Designing a nanobody against ribosomal protein bS20

The target is small ribosomal subunit protein bS20 from Acidobacteriota: MANHKSAAKKAKQDIARRARNRAGKSRLRTELKKIRKLIQEGSSEAVTKLPAMYSLIDRSAKKGFIHQNAADRLKARLASHMPAAQ

The starting nanobody, numbered sequentially along its chain: QVKLQQSGGGLVQPGGSLRLSCAASESNLNILKEGWYRQAPGNQRELVATIISSGFTNYADSVKGRFTISRDNAKNTVYLQMNNLEPGDTAVYYCNLYVQRSPNSADQYWGQGTQVTVSS

Computed backbone of the complex, before any changes:
Amino acid sequence: MANHKSAAKKAKQDIARRARNRAGKSRLRTELKKIRKLIQEGSSEAVTKLPAMYSLIDRSAKKGFIHQNAADRLKARLASHMPAAQ
Amino acid sequence: QVKLQQSGGGLVQPGGSLRLSCAASESNLNILKEGWYRQAPGNQRELVATIISSGFTNYADSVKGRFTISRDNAKNTVYLQMNNLEPGDTAVYYCNLYVQRSPNSADQYWGQGTQVTVSS
Repeated sequence: MANHKSAAKKAKQDIARRARNRAGKSRLRTELKKIRKLIQEGSSEAVTKLPAMYSLIDRSAKKGFIHQNAADRLKARLASHMPAAQ
Repeated sequence: QVKLQQSGGGLVQPGGSLRLSCAASESNLNILKEGWYRQAPGNQRELVATIISSGFTNYADSVKGRFTISRDNAKNTVYLQMNNLEPGDTAVYYCNLYVQRSPNSADQYWGQGTQVTVSS
């Protein structure tokens, strides 16, 4: 029946979507841990990595791995913790 | 070379209000963050408020509910509205700007500082 084929297609699509979301969240957590460690160490490398981190966070929100509000909160929090350069 | 020109500030009585402004000399900057910091004599410079390009903000606990950071994109200007001022708010206030230069590079800029004095 057409409904069974449509349901099977949706179930397969749902499985793939959940896997992509899980992988995307895992990658984001890994990169966040790295930059947070640099910030904790006071490393100037944190400053140079901020643009790339913003890009990853924005792409993660665009792809639906995280909510836009969470993306904004993450970016703002990272920015507020950056070392003040003289 | 981006220059930040601060204005506002001055002497005010407790409970009063002031509005600080910080205008950037260039437009079309890829801004990662703008912020206000303050430094009282003998103390370290401390964060007061930040705003990112989406408009999301963060505040130090000591100023929440009293201070508001905002941005006018057309004027390349960030503001700090300071209400219900207390003597403990007395400090030099600095604006700060983070600008992305390349995928792997960002620069920081600081304003010249604006004195705020809250005296009884």

Every structure here, and every gain, loss or tie, is a computational estimate and not a measurement.

1. Q: Binder F56, in CDR2, lies against the target's D72, R73 and A76. What does F56→V do?

A: It is predicted to be beneficial, and the variant becomes the current lead. Valine keeps target D72 and A76 but lets go of R73. A compact side chain may be enough to cover the small A76.

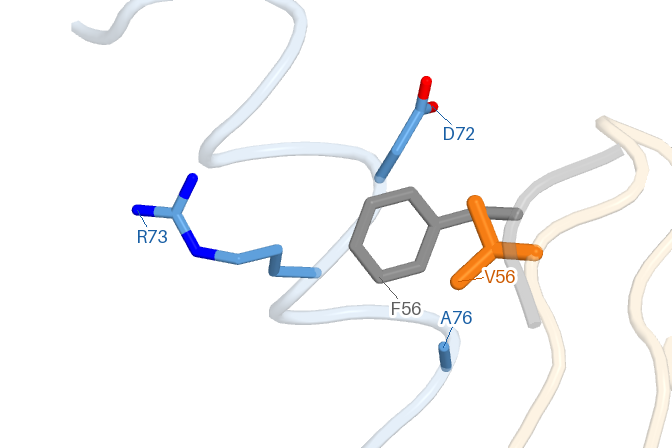
F56→V near target D72, R73 and A76, with the old side chain gray, the new one orange and target residues blue. Each close-up shows one of several predicted models, with close polar atoms joined by dashes; some don't hold up in repeat predictions, and the text doesn't count them.

2. Q: Binder K33 (CDR1) touches target A79, and V56 meets D72 and A76. In CDR3, P103 grazes target P51 and A52, and A106 rests on P51. How do K33→L, V56→F, P103→K and A106→V fare together?

A: Predicted affinity is lower, so the lead stays. The nanobody shifts: F56 moves to target S44, V47, A84 and A85, and V106 to D72 and K75. L33 takes up target L50, P51 and Y54, while binder L32 loses L50 and its backbone hydrogen bond to Y54. The new arrangement seems a poorer fit, but no single replacement can be blamed.

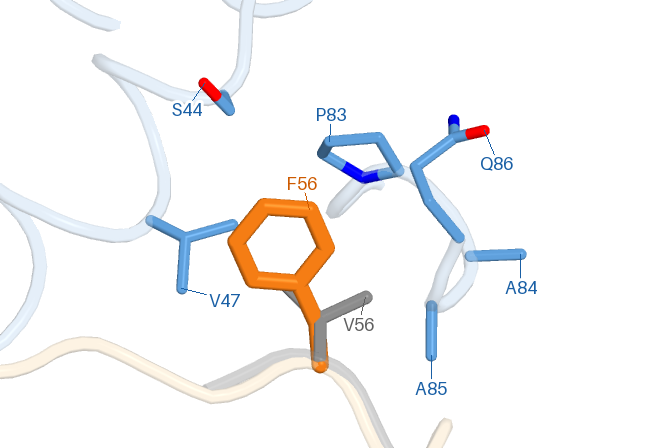
V56→F with target S44, V47 and P83 to Q86, the old binder overlaid on the new pose.

3. Q: Binder S102, in CDR3, only brushes target P51. What follows from S102→G?

A: The modelled interaction gets stronger, and G102 is carried forward. It too hardly meets the target, but neighboring P103 gains a backbone-to-backbone hydrogen bond with target A52. Glycine's flexibility may let the loop settle closer.

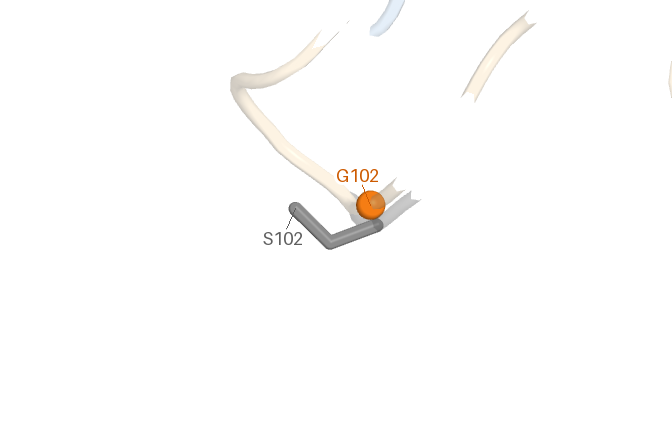
S102→G, with no target residue near enough to be drawn.

4. Q: Binder Q108, in CDR3, skims target V47 and P83. What is the effect of Q108→R?

A: It is computed to be strongly unfavorable and is dropped. The nanobody can no longer be placed reliably, and the faint earlier contacts do not explain why.

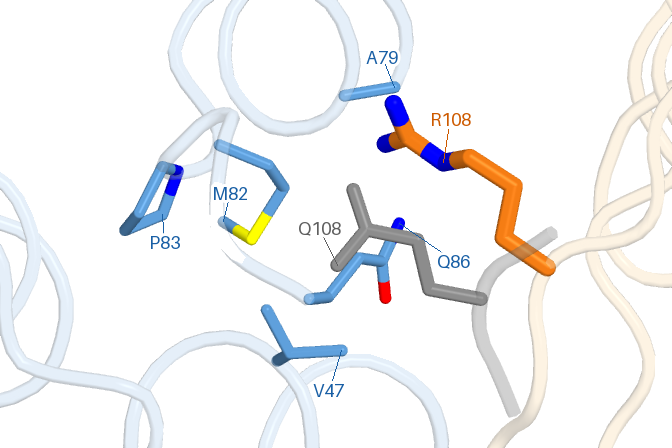
Q108→R with target V47, A79, M82, P83 and Q86.

5. Q: Binder A106 now sits against target V47 and P51. What happens with A106→R?

A: Predicted affinity is far lower, with no dependable binding geometry, so alanine stays. A long, charged side chain probably fits badly where a methyl group met a nonpolar surface.

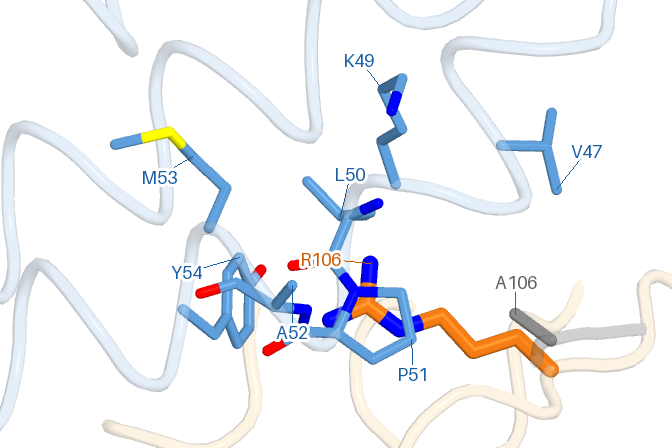
A106→R overlaid on the earlier pose, with target V47 and K49 to Y54.

6. Q: Binder L32, in CDR1, covers target L50, P51 and Y54, and its backbone hydrogen-bonds to Y54. How does L32→G compare?

A: It is far inferior by the score and is set aside. No convincing complex emerges. Glycine likely leaves this hydrophobic patch uncovered and may also loosen the loop.

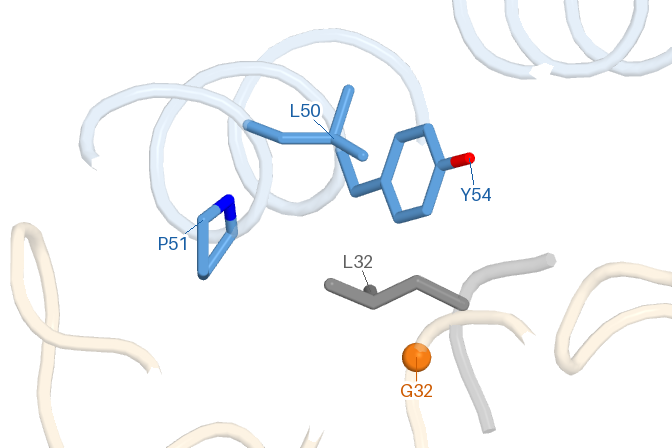
L32→G with target L50, P51 and Y54.

7. Q: Binder N58 (CDR2) touches target A76 and S80 and hydrogen-bonds to the A76 backbone. Q100 (CDR3) lies on target P51, and P103 has its backbone bond to A52. What comes of N58→T, Q100→K and P103→M?

A: The set is predicted to be highly deleterious, and the lead is unchanged. The placement becomes uncertain. Shorter threonine may miss the bond that asparagine made, though the three effects cannot be separated.

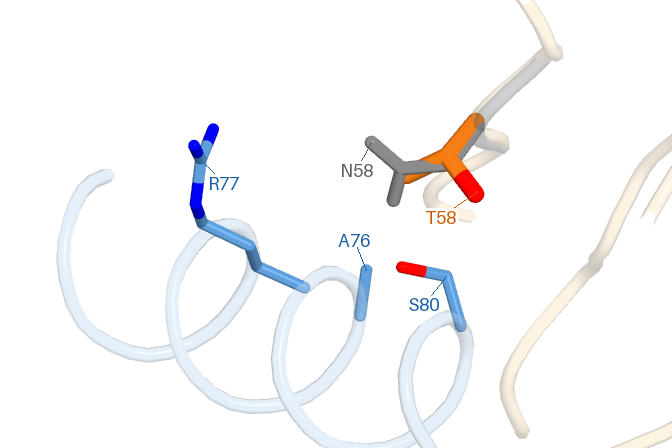
N58→T overlaid on the earlier pose, with target A76, R77 and S80.

8. Q: Binder I52, in CDR2, leans on target K75 and A76. What does I52→K bring?

A: The modelled interaction gets much weaker and has no settled geometry, so isoleucine is kept. Lysine gives up branched nonpolar packing and would put a positive charge beside target K75, and either could be costly.

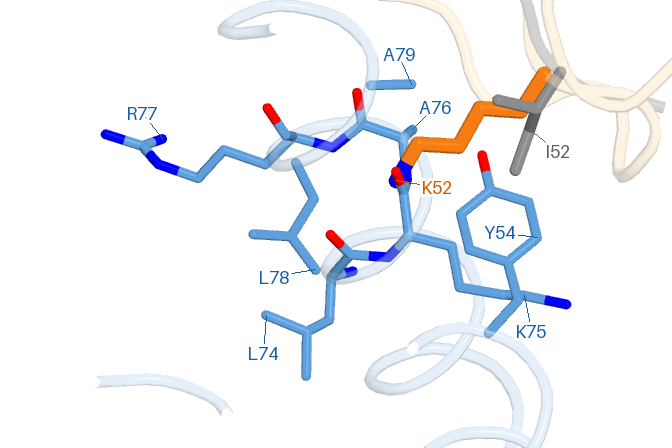
I52→K overlaid on the earlier pose, with target Y54 and L74 to A79.

9. Q: Binder I52 and V56 cover target D72, K75 and A76 between them. Y98 (CDR3) contacts target V47, L50 and M82 and hydrogen-bonds to the P83 backbone. How do I52→H, V56→E and Y98→F perform?

A: They are computed to be very unfavorable and are discarded. No reliable complex is found. Histidine is more polar than isoleucine, glutamate could repel target D72, and phenylalanine lacks tyrosine's hydroxyl, so each may contribute.

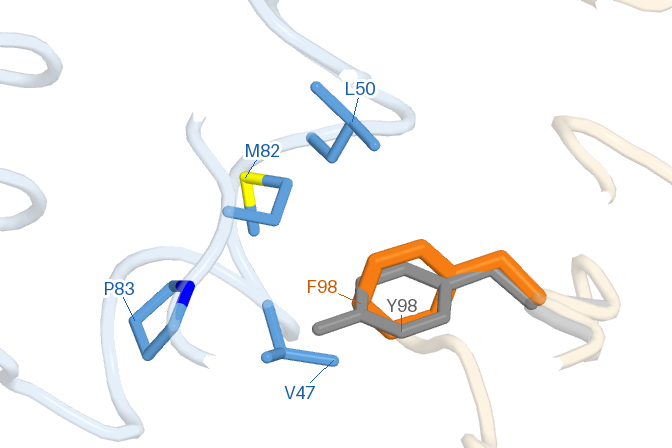
Y98→F overlaid on the earlier pose, with target V47, L50, M82 and P83.

10. Q: Binder K33 touches target A79. S54 (CDR2), G102 and Q108 make only glancing contact, with target D72, with P51, and with V47 and P83, respectively. What is the result of K33→F, S54→A, G102→S and Q108→R?

A: Predicted affinity is higher, and all four enter the current lead. F33 spans target L50, A79 and M82, while R108 lies on V47 and hydrogen-bonds to the backbones of P83 and A85. A54 and S102 have little or no contact. Binder R45 gains target A84, I52 gains D72, and Y98 bonds to the V47 backbone. Meanwhile V56 loses target D72, and L32 loses L50 and its bond to Y54. The aromatic ring plausibly suits its nonpolar surroundings, but the credit belongs to the set. Q108→R alone was strongly unfavorable in step 4, so its effect appears to depend on the other changes.

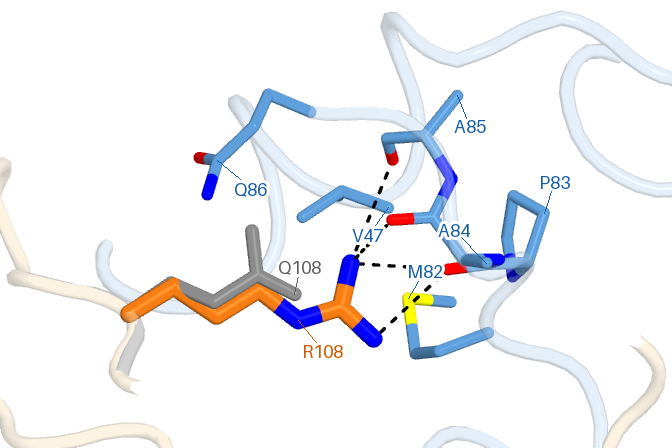
Q108→R with target V47 and M82 to Q86, the old binder overlaid on the new pose.

11. Q: Binder R108 now lies on target V47 and bonds to the P83 and A85 backbones. Where does R108→W lead?

A: It is predicted to be severely deleterious, leaving no trustworthy placement, and arginine stays. A rigid indole probably cannot match arginine's reach and multiple hydrogen-bond donors.

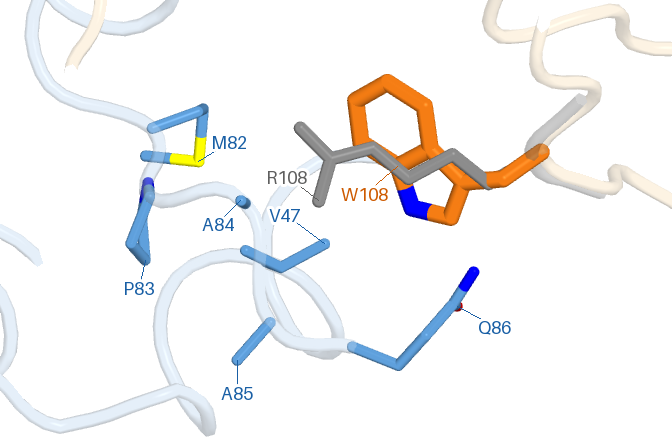
R108→W overlaid on the earlier pose, with target V47 and M82 to Q86.

12. Q: Binder F33 contacts target L50, A79 and M82, A54 is just within reach of D72, and V56 sits on A76. What do F33→M, A54→Y and V56→N do?

A: By the score, the variant is far inferior and is not kept. Its position on the target is unresolved. Losing the ring at 33, adding bulk at 54 or making 56 polar could each be responsible.

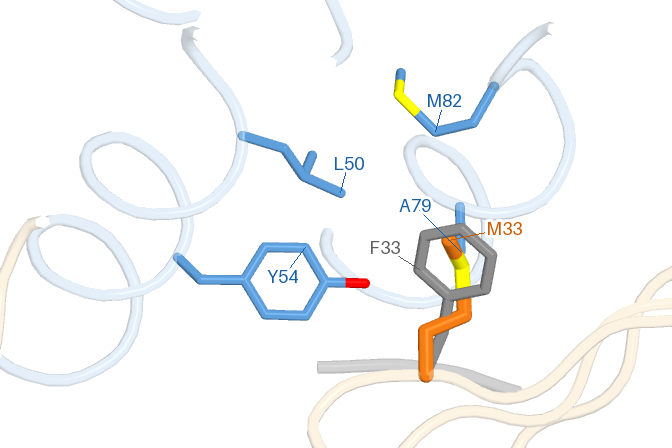
F33→M overlaid on the earlier pose, with target L50, Y54, A79 and M82.

13. Q: Binder F33 and R108 hold the contacts gained in step 10. In CDR3, N104 skirts target P51 and A52, and S105 skirts P51. How do F33→L, N104→D, S105→D and R108→K fare?

A: The modelled interaction weakens sharply, and the lead stands. No clear binding mode remains. Leucine and lysine may be incomplete substitutes, and the aspartates bring charge near a nonpolar surface, but the cause is not isolated.

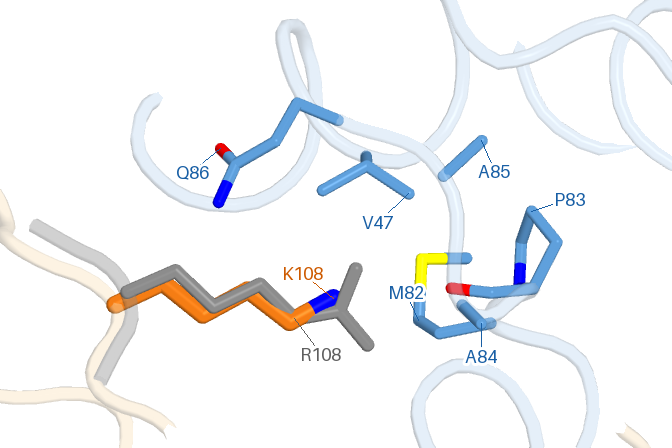
R108→K overlaid on the earlier pose, with target V47 and M82 to Q86.

14. Q: In the current lead, binder N58 rests against target S80. What changes with N58→D?

A: Predicted affinity is lower, so asparagine remains. Aspartate keeps the contact and adds a hydrogen bond to target S80, while binder P103 loses a backbone bond to target S55. The new bond may not repay that loss or the cost of partly burying a charge.

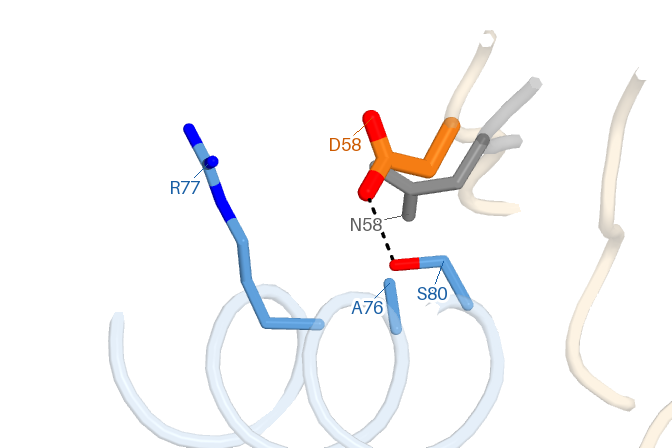
N58→D with target A76, R77 and S80.

15. Q: Binder L32 lies on target P51 and Y54, and Y98 contacts V47, L50 and P51 and bonds to the V47 backbone. F33 and R108 sit as before. What follows from L32→P, F33→L, Y98→S and R108→Y?

A: The combination is computed to be highly unfavorable and is dropped. The model finds no firm placement. Four contact residues change at once, and the loss of nonpolar bulk at 32, 33 and 98 is one plausible cause.

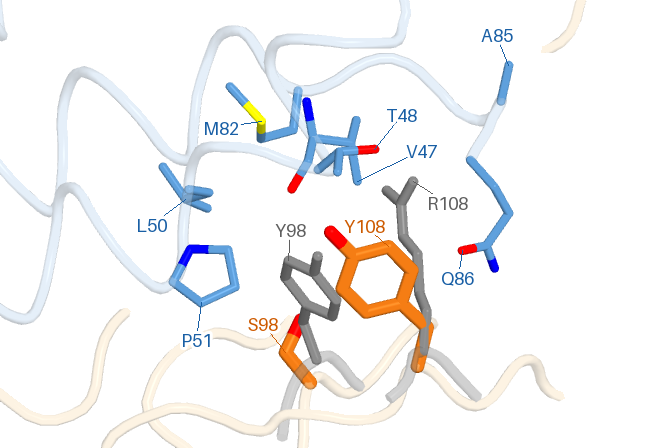
R108→Y and Y98→S overlaid on the earlier pose, with target V47, T48, L50, P51, M82, A85 and Q86.

16. Q: Binder L32 covers target P51 and Y54, A54 grazes D72, the P103 backbone bonds to A52 and S55, and R108 reaches V47, P83 and A85. How do L32→A, A54→Q, P103→S and R108→K compare?

A: Predicted affinity falls steeply, and none is carried forward. The geometry is again uncertain. A small residue at 32 echoes step 6, though the other replacements may matter too.

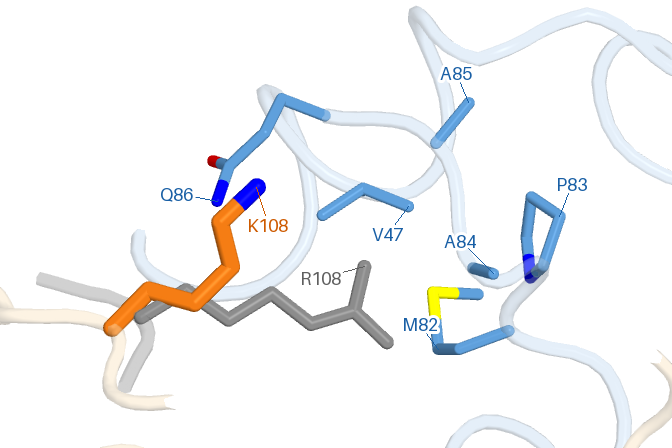
R108→K overlaid on the earlier pose, with target V47 and M82 to Q86.

17. Q: Binder I52 now lies across target D72, K75 and A76. What is the effect of I52→G?

A: It is predicted to be strongly deleterious, with no credible complex, and isoleucine stays. Together with step 8, this suggests the site needs nonpolar bulk, and that charge alone does not account for the lysine result.

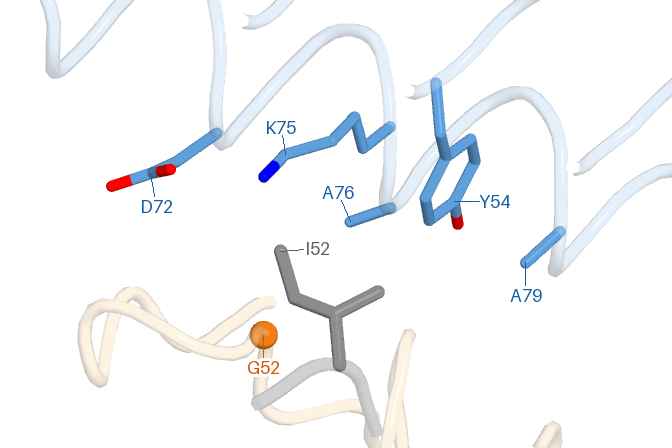
I52→G with target Y54, D72, K75, A76 and A79.

18. Q: Binder L32 meets target P51 and Y54, the P103 backbone bonds to A52 and S55, and S105 brushes P51. What comes of L32→M, P103→R and S105→I?

A: The variant is superior by the score and becomes the current lead. M32 reaches target L50 as well as P51 and Y54. R103 keeps the backbone bonds and lies against target R59 despite their like charges. I105 stays peripheral, and Y98 loses target P51 and its bond to V47. Methionine's flexible chain may cover the patch better, though no replacement is tested alone.

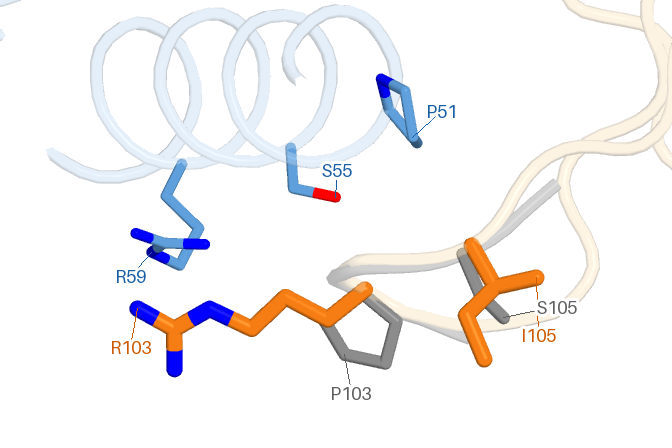
P103→R and S105→I with target P51, S55 and R59.

The best design overall is the one from step 18: QVKLQQSGGGLVQPGGSLRLSCAASESNLNIMFEGWYRQAPGNQRELVATIISAGVTNYADSVKGRFTISRDNAKNTVYLQMNNLEPGDTAVYYCNLYVQRSRNIADRYWGQGTQVTVSS

It carries L32→M, K33→F, S54→A, F56→V, P103→R, S105→I and Q108→R. It is far superior to the starting nanobody by the score, and its interface is predicted with confidence.

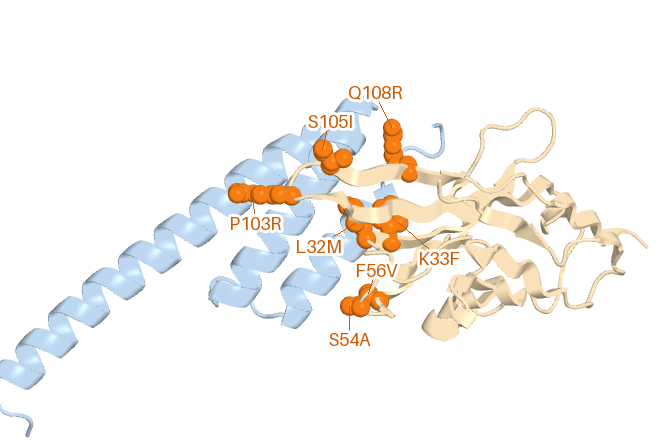
The whole final complex, with the target pale blue, the binder pale orange and side chains that differ from the start as orange spheres.

The predictions favor a binder that covers the target's nonpolar helical surface. That means a sizeable hydrophobic side chain at binder position 32 for target L50, P51 and Y54, and phenylalanine at 33 for L50, A79 and M82. Binder Y98 adds to the cover on target L50, and a small A106 fits against P51. On the other helix, isoleucine at 52 and compact valine at 56 suit the area around target A76.

Polar contacts surround this core. Binder N58 bonds to the target A76 backbone, Q100 to the P51 backbone and S55, and the backbone of 103 to A52 and S55. Arginine at 108, lying on target V47, is favored only alongside the other step 10 replacements. Framework Y37, R45 and W110 meet target A84, and L47 meets S80, though none of these was varied.

The predictions weigh against glycine at binder positions 32 or 52, lysine at 52, aspartate at 58, arginine at 106 and tryptophan at 108. Above all, they favor keeping the hydrophobic contacts filled and free of added charge.